The target is an ASCH domain-containing protein from Burkholderiales, and the sequence used may represent a single domain of it. Its binding site combines the N-terminal strand, neighbouring strands and loops, and a helical stretch. The binder is a nanobody (VHH), numbered sequentially along its chain rather than by an antibody scheme. Nothing here is measured: all structures and effects on binding are computed predictions.

Target sequence: MHVQVIGFIPPHVGLEGEFNTVRLGGKMAKVLTPGQEVFLMDEKEKAVFGRAAVISVEMGKLEELCEVHAHKNHTELANDPAGAPQRLMTFIQKIFGPHIAPPHKRTCVVYLRRIE

Starting nanobody: DVQLVESGGGLVQAGGSLRLSCAASGFDFSDYPMYWGRQAPGKGREWVSGINKGTDKTAYASSVKGRFTISRDNAKNTLYLQMNNLKPEDTALYYCARLVDDGFTKSLYWGQGTQVTVSS

In silico complex, binder last:
């Protein structure tokens, strides 16, 4: 039996309450369903630190999803909403590079509600 | 083939202790973080505890913290759960689990489980 896990690179910022995470590609949309419970895992230590419910999964282009959703991304919850799309896009492109994360990259936005 | 075989369950009175074991085979046990979970009758599966491959990081669900201790012996490919001060609400089928990570998605793969029953 398999239970889905969503990993986060430390430090764990904005992972309380309701938030989203941006995941490149379409794989999350294939394995996640609204209402499903998932475990949250520290990517560095591979330690489970919590549980969350999936609220929604939305597919689109990276740039468009950032325009709509960046202000509710866990990394942006404590920041001024103005400029959130550009900051999130820049952050993602720093992690993956422009070849892997071009503006038109097929992407998922996963909304989560923290349970534990 | 990956196998996770739990043992050490049984009937114990409240306040008692049990030590669960999970024998792992079919993979390089020392390279993987390992986990315990449980499922009580009529409930979903609950995460209980986890340990990293280096044994220096452990984590526990709030309901068991201070009472349960996870450990591993990489030379024996075995994961342990020491359960102290057991309560009736700890009654469940206990499973060990391994992380499955293909670089795109992650899941926990669970064994068959060992029954723990705590009587008052």
């Amino acid at each position: 039996m398999h239970v889905q896990v969503i990993g986060f690179i430390p430090p764990h910022v904005g992972l309380e309450g309701e938030f989203n995470t941006v995941r490149l590609g379409g794989k999350m949309a294939k394995v996640l369903t609204p209402g499903q419970e998932v475990f949250l895992m520290d990517e560095k230590e591979k330690a489970v630190f919590g549980r969350a419910a999936v609220i929604s999964v939305e597919m689109g282009k990276l740039e468009e999803l950032c325009e709509v959703h960046a202000h509710k991304n866990h990394t942006e919850l404590a920041n001024d909403p103005a400029g959130a799309p550009q900051r999130l896009m820049t952050f993602i492109q720093k992690i993956f590079g422009p070849h892997i994360a071009p503006p038109h990259k097929r992407t998922c936005v996963v909304y989560l509600r923290r349970i534990e | 083939d990956v196998q996770l075989v739990e043992s050490g369950g049984g009937l114990v009175q409240a306040g008692g202790s049990l030590r669960l074991s999970c024998a792992a085979s079919g993979f390089d046990f020392s390279d993987y973080p390992m986990y315990w979970g449980r499922q009580a009758p009529g409930k979903g599966r609950e995460w209980v505890s986890g340990i990293n491959k280096g044994t220096d990081k452990t984590a526990y669900a709030s309901s068991v913290k201070g009472r349960f201790t996870i450990s591993r012996d990489n030379a024996k490919n075995t994961l342990y759960l020491q359960m102290n001060n057991l309560k009736p609400e700890d009654t469940a089928l206990y499973y060990c689990a391994r992380l499955v990570d293909d670089g795109f998605t992650k899941s926990l793969y669970w064994g068959q489980g060992t029954q723990v029953t705590v009587s008052s």

Each design is made from and compared with the baseline, the best design so far, which is initially the starting nanobody.

With K106->I in CDR3, the nanobody is expected to be a weaker binder. K106 pairs its backbone with target V5 and forms a salt bridge with target E43, although it also lies near the like charge of target K46. Isoleucine cannot form that bridge, a plausible cause of the loss, but the variant has no reliable pose to inspect.

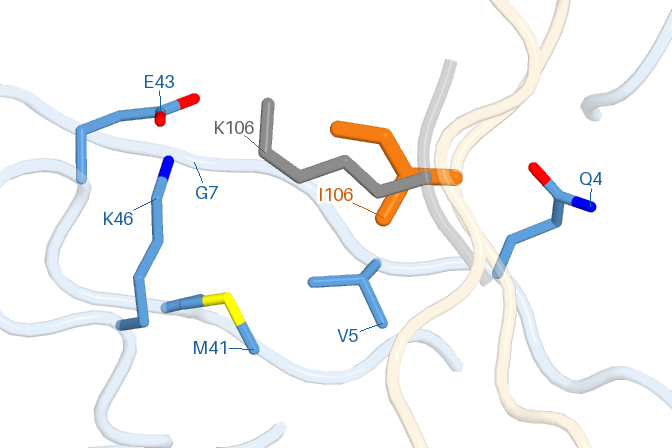
K106->I laid onto the baseline pose, with the old side chain gray, the new one orange, and target residues including V5, E43 and K46 blue. Only one of the repeated predictions is pictured each time, with dashes for its possible hydrogen bonds; some don't hold up in repeat predictions, and the text doesn't count them.

The CDR1 replacements P33->G and Y35->V together are also expected to give a weaker binder. P33 rests against target K46, while Y35 contacts target M41 and V48 and hydrogen-bonds to the backbone of target K46. Smaller residues probably leave this patch uncovered, although the new placement is uncertain and the two effects cannot be separated.

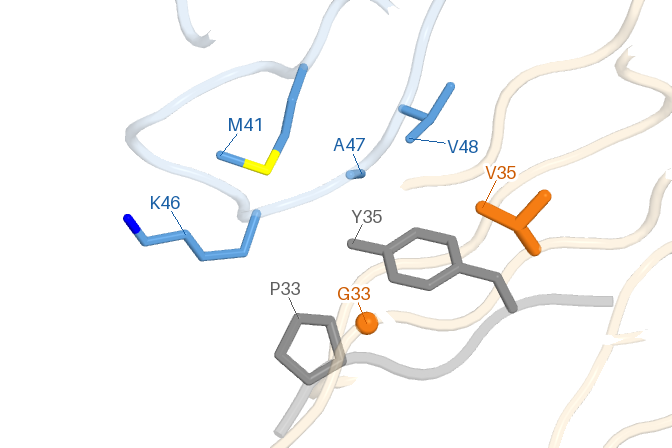
P33->G and Y35->V beside target M41, K46, A47 and V48.

A weaker binder is expected from L99->N in CDR3. Leucine makes a nonpolar contact with target M41, for which the polar asparagine is presumably a poor partner. No dependable pose is available to check this.

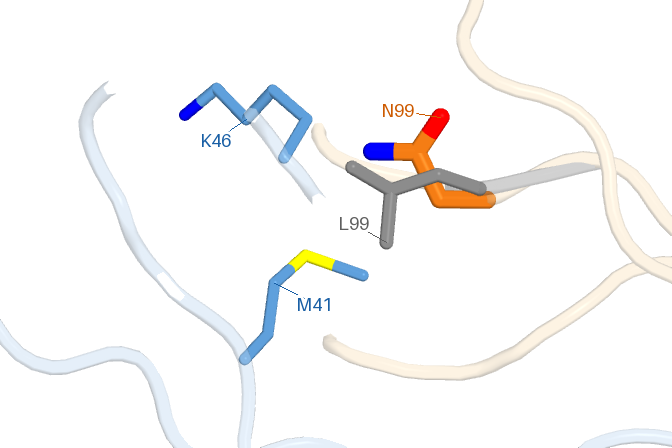
L99->N laid onto the baseline pose near target M41 and K46.

The CDR3 design L108->I is expected to be a weaker binder. L108 pairs its backbone with target V3 and sets its side chain against target V5 and F39, whereas the variant cannot be placed with confidence. Isoleucine is similarly hydrophobic but branches closer to the backbone, which suggests that shape matters here.

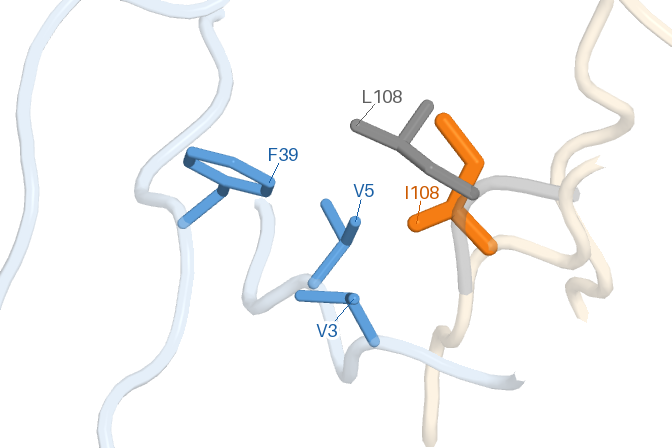
L108->I with target V3, V5 and F39.

At the same position, L108->H is expected to yield a weaker binder, again with an uncertain pose. A flat, polar imidazole probably suits the hydrophobic surface of target V5 and F39 less well than leucine does. The starting nanobody remains the baseline.

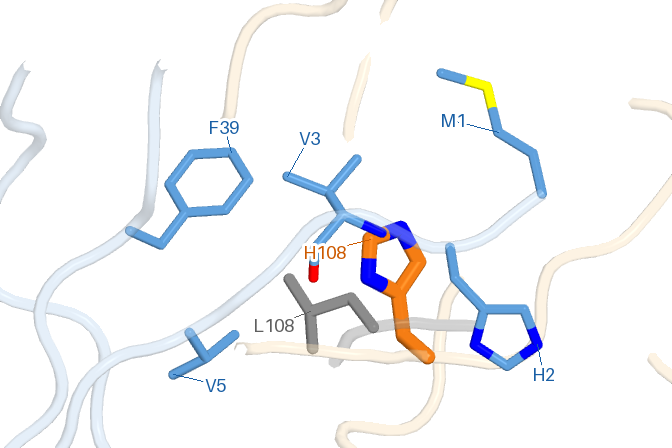
L108->H laid onto the baseline pose near target V3, V5 and F39.

With F104->E in CDR3, the design is expected to be a much stronger binder and becomes the baseline. Both residues lie against target K27, but glutamate offers a negative charge to that lysine. Binder D102 also gains packing and a salt bridge with target K27, and framework W47 gains contact with target A47. Better charge complementarity around the lysine is a likely explanation, although the modelled bridge comes from D102 rather than E104.

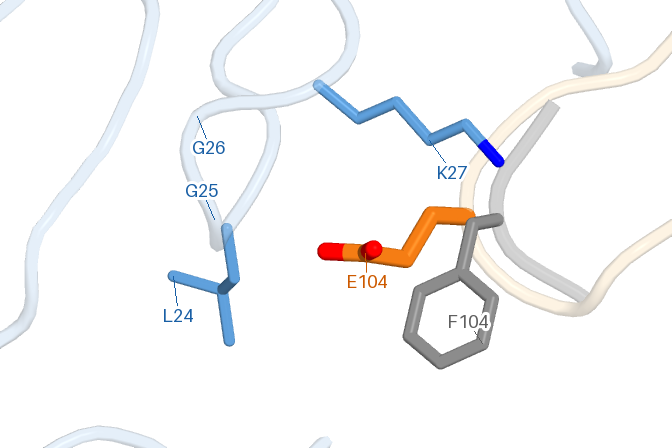
F104->E beside target L24, G25, G26 and K27.

S107->Y, in CDR3, is expected to make a much weaker binder. Serine hydrogen-bonds to target H2 and touches target Q4, whereas tyrosine only leans on H2, and the pose shifts. Binder P33, Y35 and W47 pick up contacts, but Y35 loses target M41, W47 loses target A47, and D102 no longer packs against target K27. The ring may be too bulky for the original arrangement.

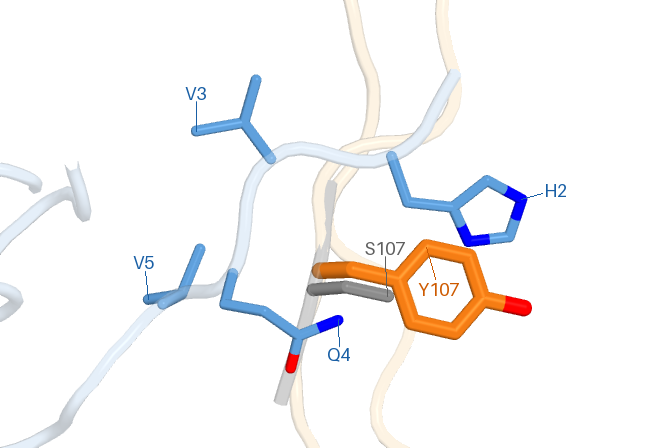
S107->Y along target H2, V3, Q4 and V5.

A much weaker binder is also expected from K106->R. Arginine keeps the backbone pairing with target V5 and the salt bridge with target E43, and additionally reaches target M41. Meanwhile, binder Y35 loses that methionine, W47 trades target A47 for F39, K57 meets target E45, and D102 loses its packing against target K27. The larger guanidinium group may crowd its neighbours, so positive charge alone appears insufficient.

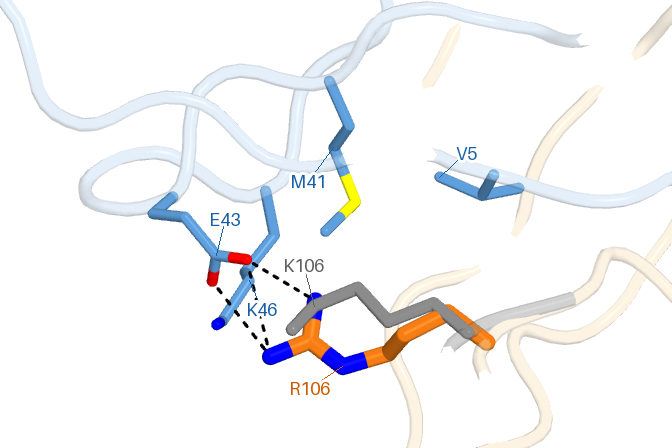
K106->R among target V5, M41, E43 and K46.

The S107->T design is expected to be a stronger binder, and the replacement joins E104 in the baseline. Threonine reverses the roles of serine's partners, resting on target H2 and hydrogen-bonding to target Q4. Binder L108 gains packing with target V3, and framework W110 with target H2. Threonine keeps a small hydroxyl side chain and favors an extended backbone, which may help CDR3 lie along the target strand.

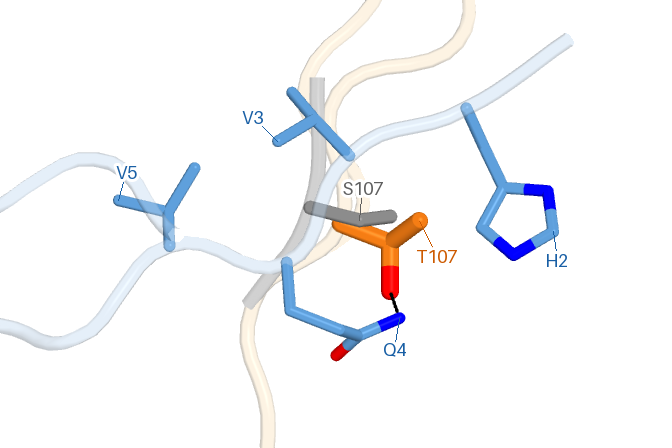
S107->T along target H2, V3, Q4 and V5.

After E104->R, the nanobody is expected to be a much weaker binder. In the current baseline, E104 both touches target K27 and hydrogen-bonds to its backbone. Arginine keeps the contact but loses the hydrogen bond, and its positive charge is probably unfavorable beside the lysine.

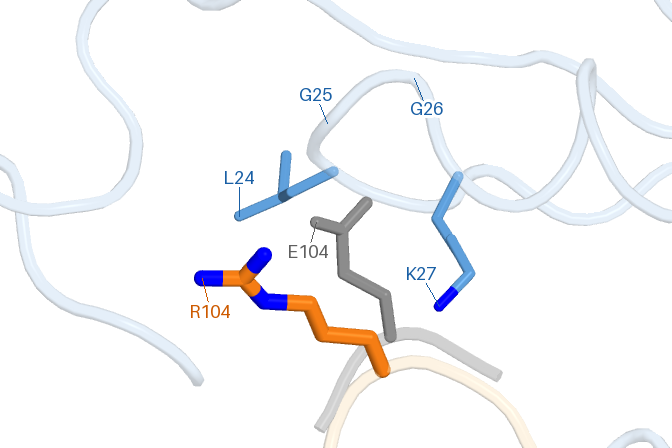
E104->R beside target L24, G25, G26 and K27.

Y109->L in CDR3 is expected to produce a much weaker binder. Tyrosine lies against target H2, while leucine only grazes target M1 and H2. Binder L108 also loses its packing with target V3, and target M41 contacts binder K106 in place of Y35. The broad aromatic ring may cover the histidine and steady this end of the paired strands in a way leucine cannot.

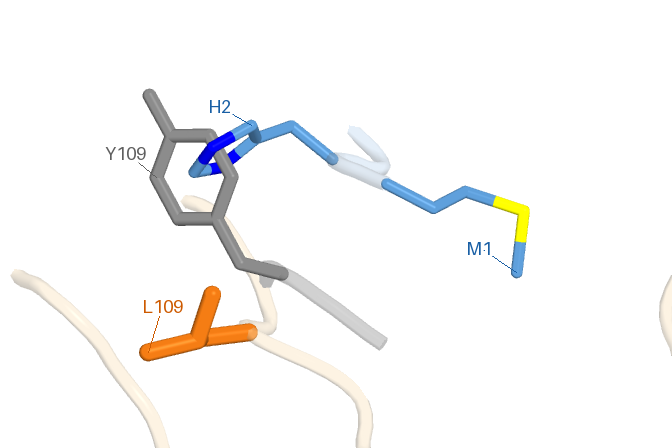
Y109->L next to target M1 and H2.

Combining K106->R with L108->I is expected to give a much weaker binder. The original residues pair with the backbone of target V5 and V3, respectively, and the variant settles into no trustworthy pose. Each replacement is unfavorable alone on an earlier baseline, and there is no sign that they compensate for each other.

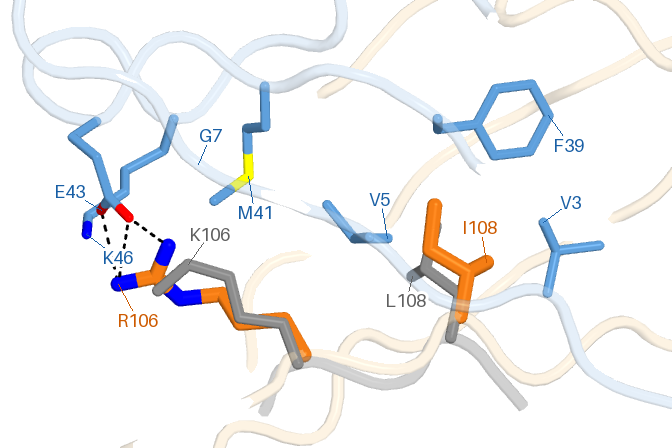
K106->R and L108->I with target residues including V3, V5, F39 and E43.

The design carrying K106->V and T107->M is expected to be a much weaker binder. It adopts a different pose, in which V106 touches target L24 and K105, and M107 has no consistent partner. Losing both the salt bridge to target E43 and the hydrogen bond to target Q4 may release CDR3 from the strand, but neither replacement can be blamed individually.

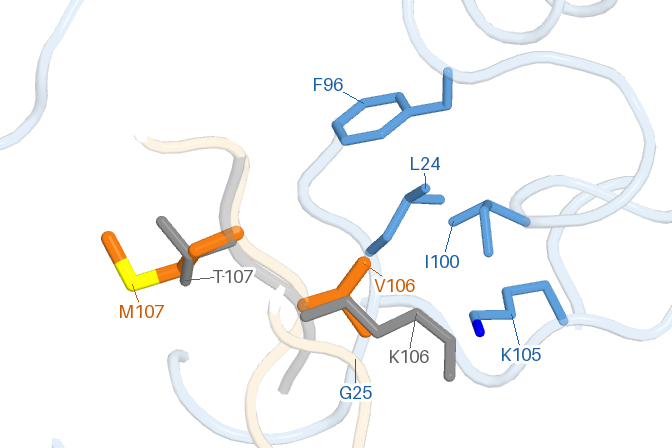
K106->V and T107->M, with the baseline binder laid onto the new pose, near target L24, G25, F96, I100 and K105.

In CDR2, N52->Q and K57->S together are expected to make a stronger binder, and both enter the baseline. N52 has no consistent target contact, whereas the longer glutamine reaches target K46. S57 gives up the hydrogen bond that K57 makes to the backbone of target K44. Elsewhere, binder E104 gains contact with target G25, while Y35 loses its hydrogen bond to target K46 and L99 loses target M41. These mixed changes do not fully explain the gain or assign it to either replacement.

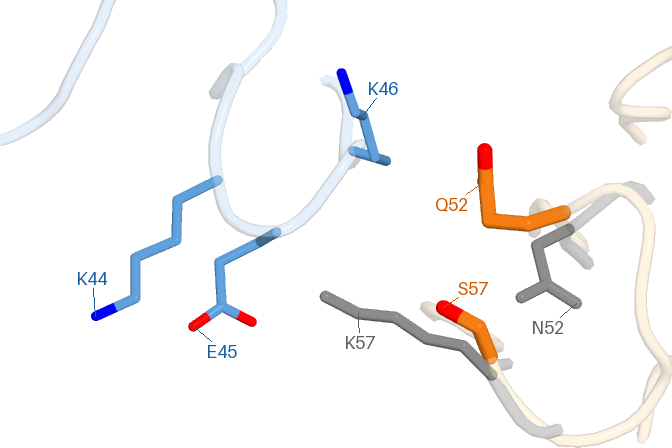
N52->Q and K57->S near target K44, E45 and K46.

A much weaker binder is expected when L108->Q is introduced. Leucine now sits against target V3, V5 and F39, and the glutamine variant cannot be reliably positioned. Burying an amide among these nonpolar side chains is probably costly, in line with the histidine result.

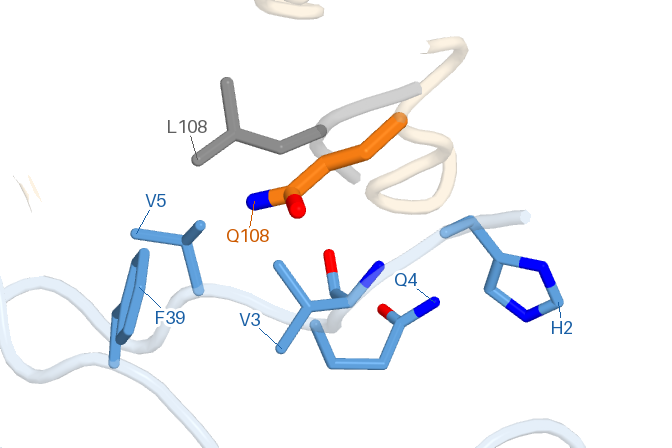
L108->Q laid onto the baseline pose near target V3, V5 and F39.

The CDR3 pair E104->Y and T105->L is expected to yield a weaker binder. Baseline E104 touches target G25 and K27 and hydrogen-bonds to the backbone of target G26 and K27, whereas tyrosine only contacts target L24. T105 lies against target K27, M28 and V31, while leucine keeps V31 and reaches target Q4. Both positions thus lose contact with the start of the helix, which may account for the decline.

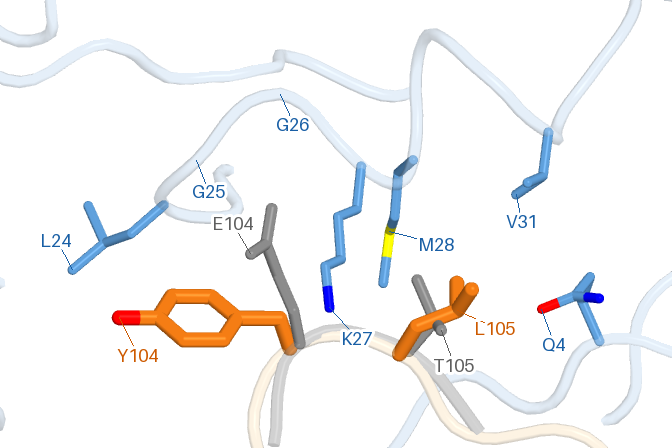
E104->Y and T105->L with target Q4, L24 through M28, and V31.

On its own, E104->Y is expected to give a much weaker binder. Tyrosine touches target K27 but makes none of glutamate's hydrogen bonds to the backbone. Together with the phenylalanine and arginine results, this suggests that the start of the helix prefers a carboxylate. The milder loss in the preceding design implies that L105 partly offsets Y104, although it is untested alongside E104.

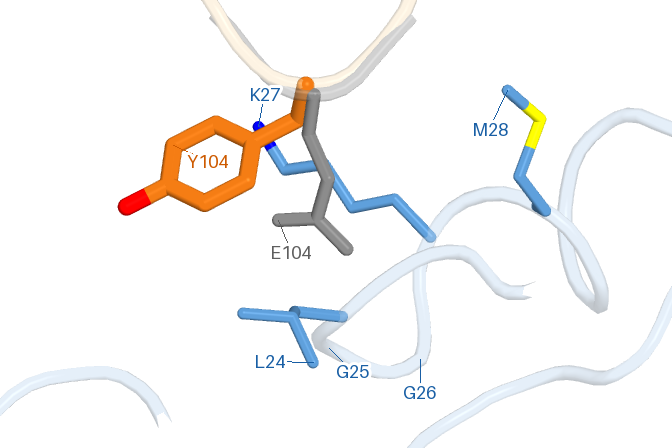
E104->Y beside target L24, G25, G26, K27 and M28.

With Q52->S in CDR2, the nanobody is expected to be a weaker binder. Glutamine rests against target K46, while serine, like the original asparagine, finds no lasting partner. Side-chain reach therefore seems to matter, which supports a contribution from Q52 but leaves the effect of S57 unresolved.

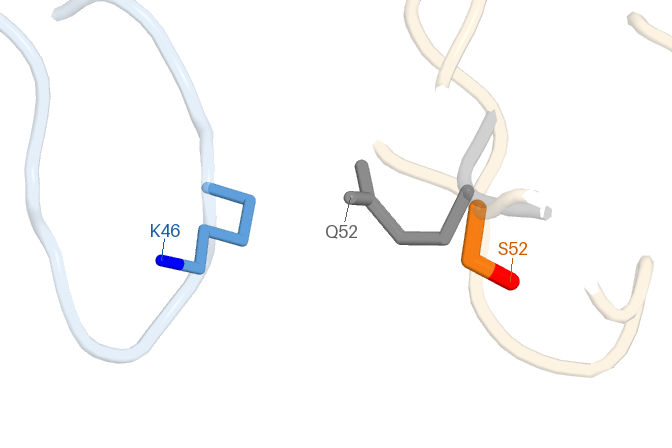
Q52->S next to target K46.

The best design overall carries N52->Q, K57->S, F104->E and S107->T. It is expected to be a much stronger binder than the starting nanobody, and its interface is predicted with confidence.

Final nanobody: DVQLVESGGGLVQAGGSLRLSCAASGFDFSDYPMYWGRQAPGKGREWVSGIQKGTDSTAYASSVKGRFTISRDNAKNTLYLQMNNLKPEDTALYYCARLVDDGETKTLYWGQGTQVTVSS

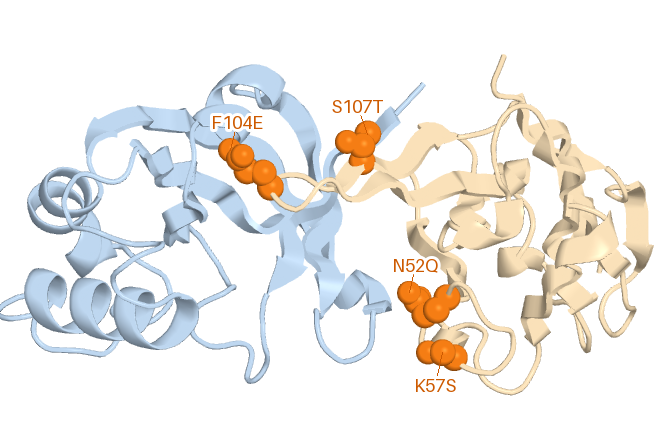
The final complex, with the target pale blue, the binder pale orange, and side chains that differ from the start shown as orange spheres.

The predictions favor a binder whose CDR3 runs along the target's N-terminal strand, with binder K106, L108 and the adjoining framework W110 making backbone hydrogen bonds to target V5, V3 and M1. Along this segment, they favor lysine at 106 for target E43, a small hydroxyl residue at 107, preferably threonine, for target H2 and Q4, leucine at 108 for target V3, V5 and F39, and tyrosine at 109 over target H2. At the helix, they favor glutamate at binder position 104, accepting hydrogen bonds from the backbone of target G26 and K27 while binder D102 pairs with that lysine. Binder Y35 and W47 cover the nonpolar surface around target F39, M41 and V48, and glutamine at 52 is long enough to reach target K46.

The predictions disfavor aromatic or positive residues at binder position 104, a bulky ring at 107, polar residues at 99 or 108, and shrinking 33 and 35 together. Even the conservative replacements K106->R and L108->I are expected to weaken binding, so this site appears to select for side-chain shape as well as charge and hydrophobicity.